# Fitting a minibinder to the loops of a BspA protein

A surface made of loops poses a mixed chemical problem. Oily side chains that are best shielded from water lie beside charges and backbone groups that need polar partners, and a binder must accommodate both. The target here is a Campylobacter BspA family leucine-rich repeat surface protein, or possibly one domain of it, and the binder is a helical protein of 86 residues.

Target sequence: MLQSDFKGLKYWDVSNVKSMTSMFEGCENFNQDLSSWDISKVKNMDFMFENCVNFNQDLSNWDTSKVDYMHKMFRNCHKLDKSIAQKWKLDQDYLF

Starting binder: MSEKERVVRRADRFLKSLDDDDGLPEDMVAFALGVLAIYLIKKDFEEAEEVIQIIREALEKYGVKQEYIDEVMERMKKKLEKAKKQ

Every structure and binding outcome here is a computer prediction, not a measurement. Each mutant is made from and compared with the best design so far, called the incumbent.

## Binder helices 1 and 4

In binder helix 1, R13 forms salt bridges with target E25 and E50 and rests on target S22 and F47, while F14 lies against target S19. Does replacing R to H at position 13 and F to M at position 14 cost any predicted binding? Yes, a great deal, and the starting design stays. The mutant cannot be placed reliably on the target. Histidine is short and mostly uncharged, so it probably cannot keep the salt bridges, though either replacement could be responsible.

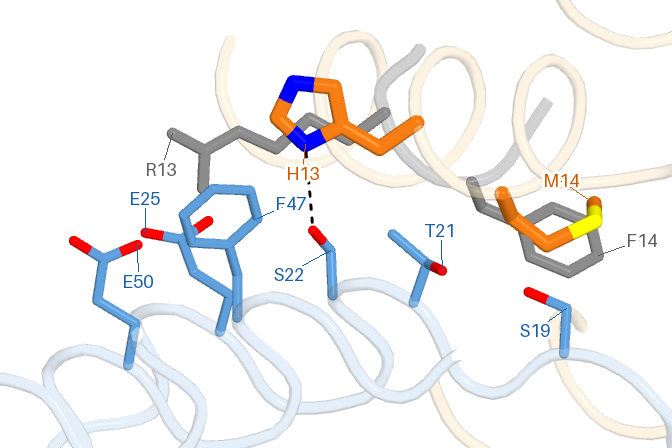
R to H at position 13 and F to M at position 14 near target S19, S22, E25, F47 and E50, with old side chains gray, new ones orange and target residues blue. In every panel, a dashed line is a polar contact in that particular model; the text follows the consensus of the predictions, so the two can differ.

Binder K79, in helix 4, leans on target W12. Does K to M at position 79 raise, lower or preserve predicted binding? It raises it greatly, and this mutant becomes the incumbent. M79 settles against target S4 and F6, and binder V29 and R75 pick up target L2. Methionine offers similar reach without a charge, which likely suits this aromatic patch.

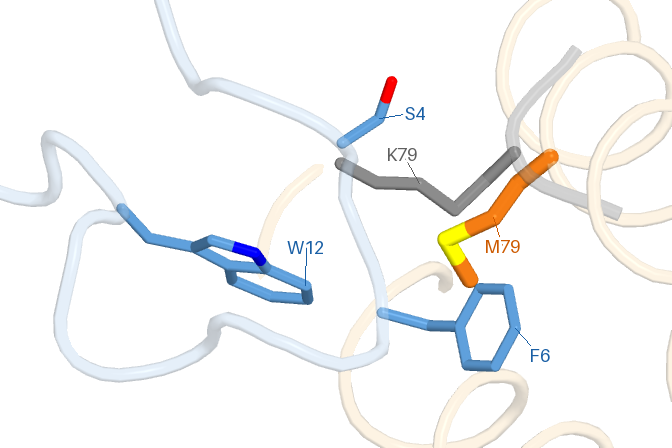
K to M at position 79, with target S4, F6 and W12.

## Binder helices 1 and 2 across the site

Binder R10 lies on target S22 and E25 and hydrogen bonds to their backbone and that of M23. Binder I41, in helix 2, touches target F6. How do R to V at position 10 and I to E at position 41 look for binding? Poor: predicted binding deteriorates, so neither is kept. V10 retains the packing without the hydrogen bonds, although binder R6 now bonds to the target E25 backbone. E41 trades F6 for a hydrogen bond to target Q32. Lost nonpolar cover may matter, but this pair cannot settle the cause.

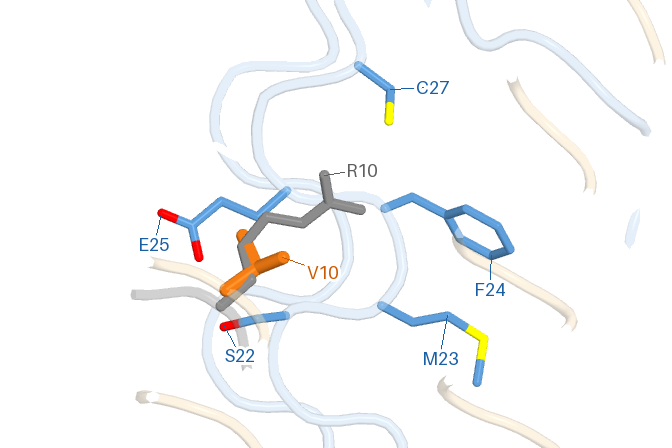
R to V at position 10, with target S22, M23 and E25.

Binder S17 hydrogen bonds to target S19 and T21 and touches target N44, while binder L40 covers target F6. Is S to L at position 17, with L to F at position 40, an upgrade? No, it is a steep predicted downgrade, and the incumbent stands. L17 meets target T21 and F47 but cannot hydrogen bond through its side chain, and F40 stays on F6. Binder F14 also leaves target S19, suggesting that the added bulk shifts the fit.

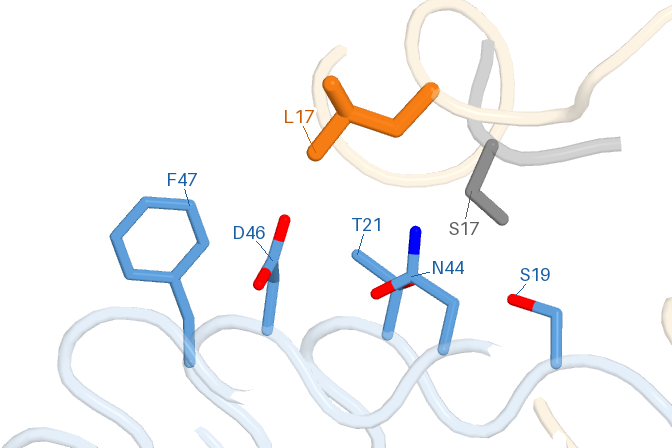
S to L at position 17, with target S19, T21, N44 and F47.

Binder R10 still holds the target backbone around S22 and E25, and I41 still touches target F6. Does the binder bind better with R to I at position 10 and I to L at position 41? Yes, it is predicted to, and both replacements carry forward. I10 lies on S22 and E25, with binder R6 again bonding to the E25 backbone. L41 reaches target F6 and Q32, and binder A37 gains target L9. Arginine is evidently dispensable at position 10, and leucine may fit the F6 patch better, but their contributions are not separated.

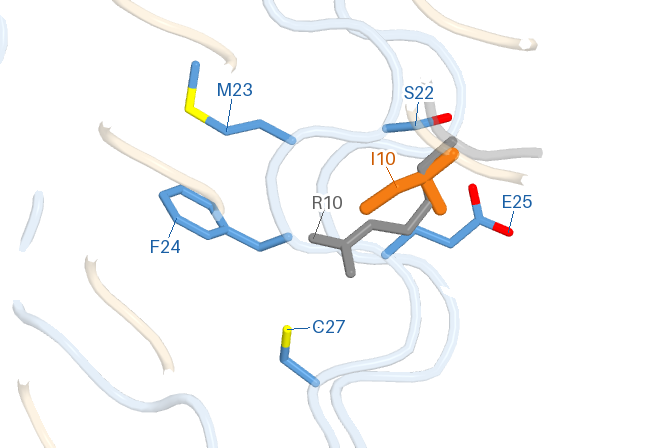
R to I at position 10, with target S22, M23 and E25.

## The target-facing side of helix 2

Binder F31 rests on target M23, which binder V35 only grazes. Suppose a colleague expects F to L at position 31 and V to F at position 35 to weaken binding: does the prediction agree? It does, by a wide margin, so both are dropped. No dependable binding arrangement emerges. A ring one turn along the helix may be no substitute for the ring at position 31.

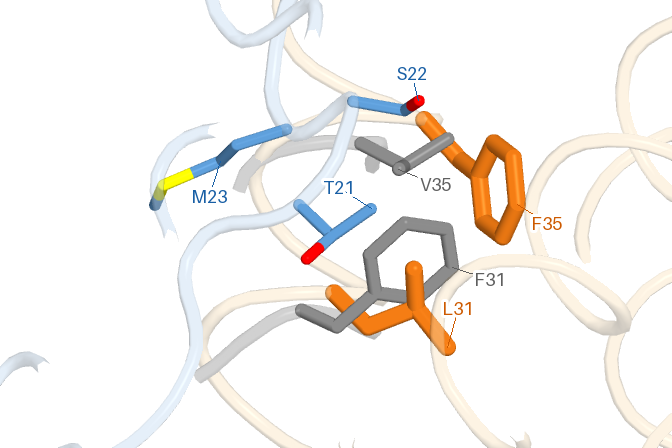
F to L at position 31 and V to F at position 35, with target T21, S22 and M23.

Binder L41 touches target F6 and Q32. Does L to E at position 41 cost anything? Yes, predicted binding falls, and leucine stays. E41 keeps F6 and hydrogen bonds to Q32, but binder A37 loses target L9 and binder Q86 loses its bond to the F6 backbone. The new hydrogen bond apparently does not repay putting a charge beside an oily patch, which may also explain the earlier mutant with E41.

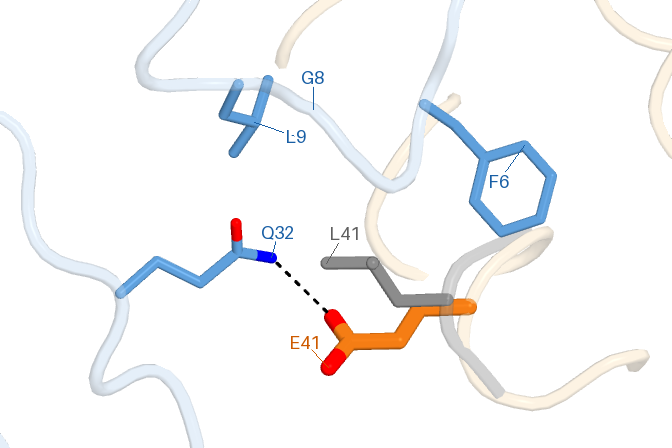
L to E at position 41, with target F6, L9 and Q32.

Binder S17 hydrogen bonds to target T21, F31 covers target M23, and K82 in helix 4 has no lasting partner. Do S to Q at position 17, F to Y at position 31 and K to T at position 82 together raise, lower or preserve predicted binding? They lower it sharply, and none is kept. Q17 still touches T21 but bonds to target N44 instead, and Y31 all but leaves M23. T82 gains target S4, D5 and F6, yet these contacts seem unable to offset the disruption elsewhere.

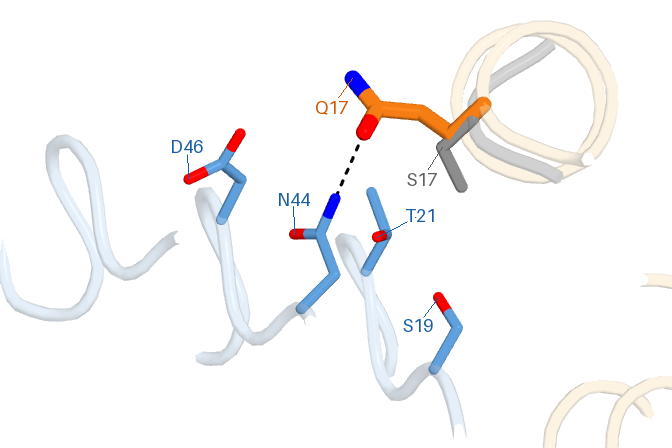
S to Q at position 17, with target S19, T21 and N44.

Binder I38 nestles against target F24, C27 and F30. Binder D22, in the loop before helix 2, just brushes target K18, and E26 skims target M1, N16 and V17. How do D to E at position 22, E to P at position 26 and I to V at position 38 look? Very poor in prediction, leaving the incumbent in place. The mutant's position on the target is uncertain. Valine may underfill the hydrophobic patch, or proline may alter the start of the helix.

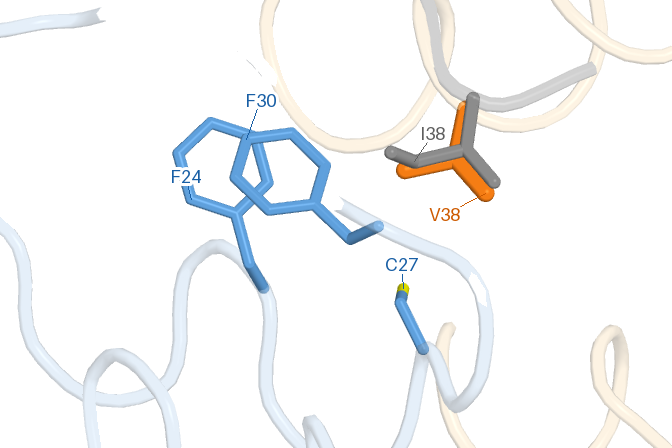
I to V at position 38, overlaid on the earlier design's pose, with target F24, C27 and F30.

## The start of helix 2 and other edges of the site

Binder E26 makes only glancing contact around target N16, while A83 sits on target F6. Is E to S at position 26, with A to G at position 83, an upgrade? No, it is a large predicted downgrade and is set aside. S26 gains closer contact with target N16 and V17, but G83 leaves F6, and binder A37, L41 and Q86 lose contacts too. Glycine removes a methyl group and tends to loosen helices, so it is a plausible but unproven cause.

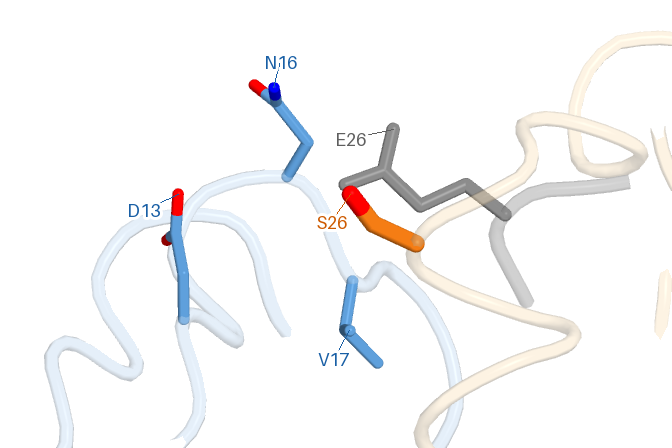
E to S at position 26, with target D13, N16 and V17.

Binder E26 hardly meets the target, and K82 has no steady hold on it. Does the binder bind better with E to P at position 26 and K to H at position 82? No, it is predicted to bind much worse, and both are discarded. The complex cannot be modelled with confidence, and the sparse original contacts do not explain why.

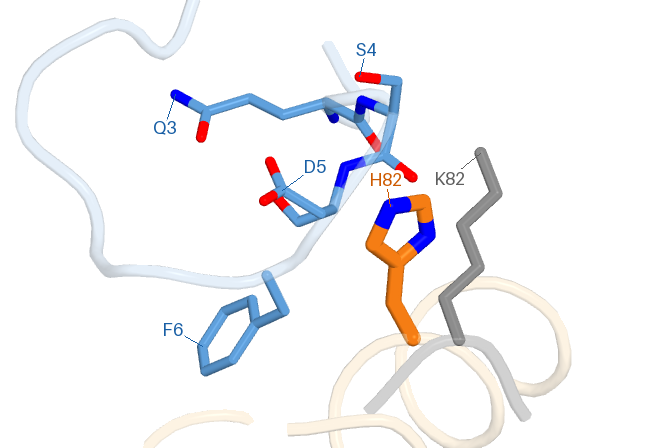
K to H at position 82, overlaid on the earlier design's pose, with target Q3, S4, D5 and F6.

Binder I10 lies on target S22 and E25, K16 has no regular partner, and D27 touches target K18 and bonds to its backbone. Is a colleague justified in expecting weaker binding from I to N at position 10, K to E at position 16 and D to S at position 27? No, predicted binding is stronger, and this mutant takes over as incumbent. N10 hydrogen bonds to the backbone of target S22 and E25, and S27 to that of target K18 and S19, while E16 stays unengaged. Compact polar side chains seem to suit these loop backbones, though no single replacement can claim the gain.

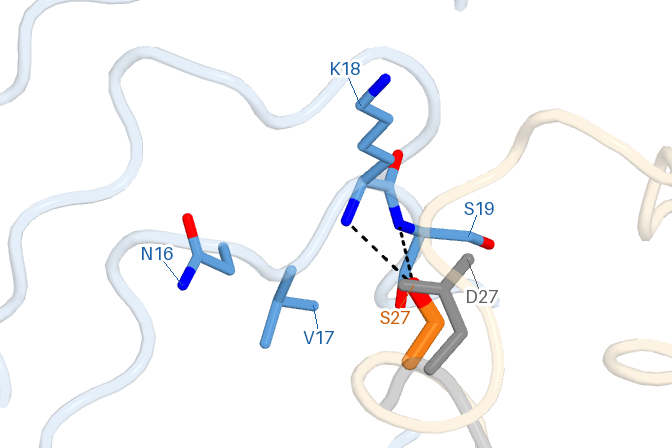
D to S at position 27, with target V17, K18 and S19.

In this incumbent, binder D22 forms a salt bridge with target K43, and E26 rests on target N16. Does D to I at position 22, with E to M at position 26, cost anything? Yes, predicted binding drops heavily, so both acids remain. No trustworthy complex is found. Isoleucine cannot pair with the lysine, which may contribute to the loss.

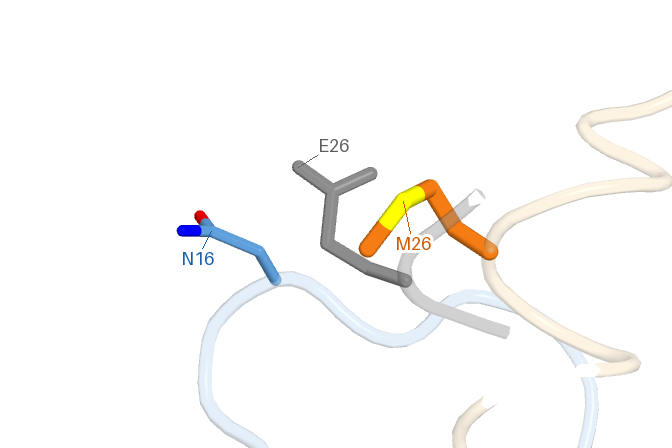
E to M at position 26, overlaid on the earlier design's pose, with target N16.

Binder F31 still covers target M23. Does F to L at position 31, on its own, raise, lower or preserve predicted binding? It lowers it drastically, and phenylalanine stays. The mutant has no convincing placement on the target. Leucine is also nonpolar, so the broad, flat ring probably matters, whether against methionine or in supporting the binder's own shape.

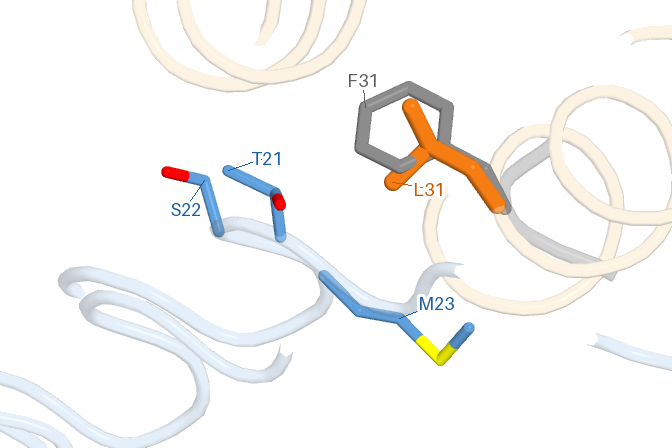
F to L at position 31, overlaid on the earlier design's pose, with target T21, S22 and M23.

Binder D21 also pairs with target K43, F31 lies on target M23, and K82 remains unpartnered. How do D to K at position 21, F to T at position 31 and K to T at position 82 look? Predicted binding deteriorates severely, and none is adopted. How this mutant would sit is unclear. Losing the ring could be enough, and K21 would probably repel K43 as well.

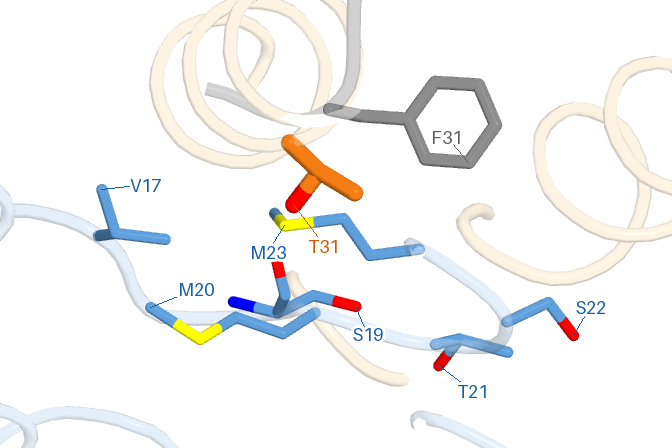
F to T at position 31, overlaid on the earlier design's pose, with target S19, T21, S22 and M23.

Binder S27 hydrogen bonds to the backbone of target K18 and S19. Is S to A at position 27 an upgrade? No, it is a major predicted downgrade, and serine is retained. A27 loses those bonds and only grazes target V17 and S19. Since the replacement removes just a hydroxyl, that group very likely anchors this end of the helix.

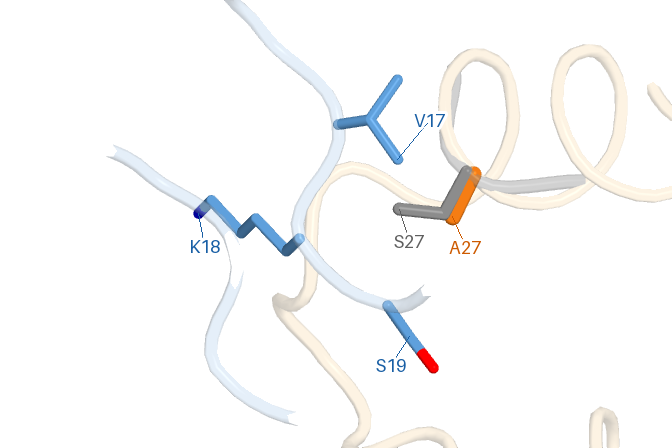
S to A at position 27, with target V17, K18 and S19.

## What this target wants

The best design carries N10, E16, S27, L41 and M79. It is predicted to bind far better than the start, with a confidently modelled interface.

Final binder: MSEKERVVRNADRFLESLDDDDGLPESMVAFALGVLAIYLLKKDFEEAEEVIQIIREALEKYGVKQEYIDEVMERMKKMLEKAKKQ

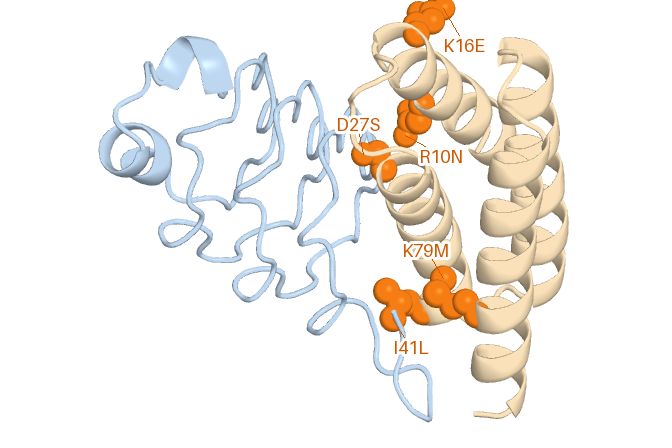
The whole final complex, with the target pale blue, the binder pale orange and side chains that differ from the start as orange spheres.

The predictions favor uncharged, nonpolar cover for target F6, L9 and W12, supplied by binder L33, A37, L40, L41 and M79. Methionine at position 79 gives the clearest gain from a single replacement. Binder F31 on target M23 appears to need its plain aromatic ring, since every mutant that changes it fares much worse. Binder I38 fills the patch at target F24, C27 and F30, though it is never varied alone.

Along the polar loops, the predictions favor small hydrogen-bonding side chains: binder S27 at the target K18 and S19 backbone and, less certainly, S17 at target T21. Position 10 is more tolerant, with asparagine in the best design. Complementary charges complete the interface, with binder R9 and R13 facing target E25, R13 also reaching target E50, and binder D21 and D22 facing target K43.

The predictions argue against a charge at binder position 41 or 79, loss of the ring at 31 and loss of the hydroxyl at 27. Larger residues at 17, glycine at 83, replacement of E26 and disruption of the salt bridges also look risky, although that evidence comes only from combined replacements.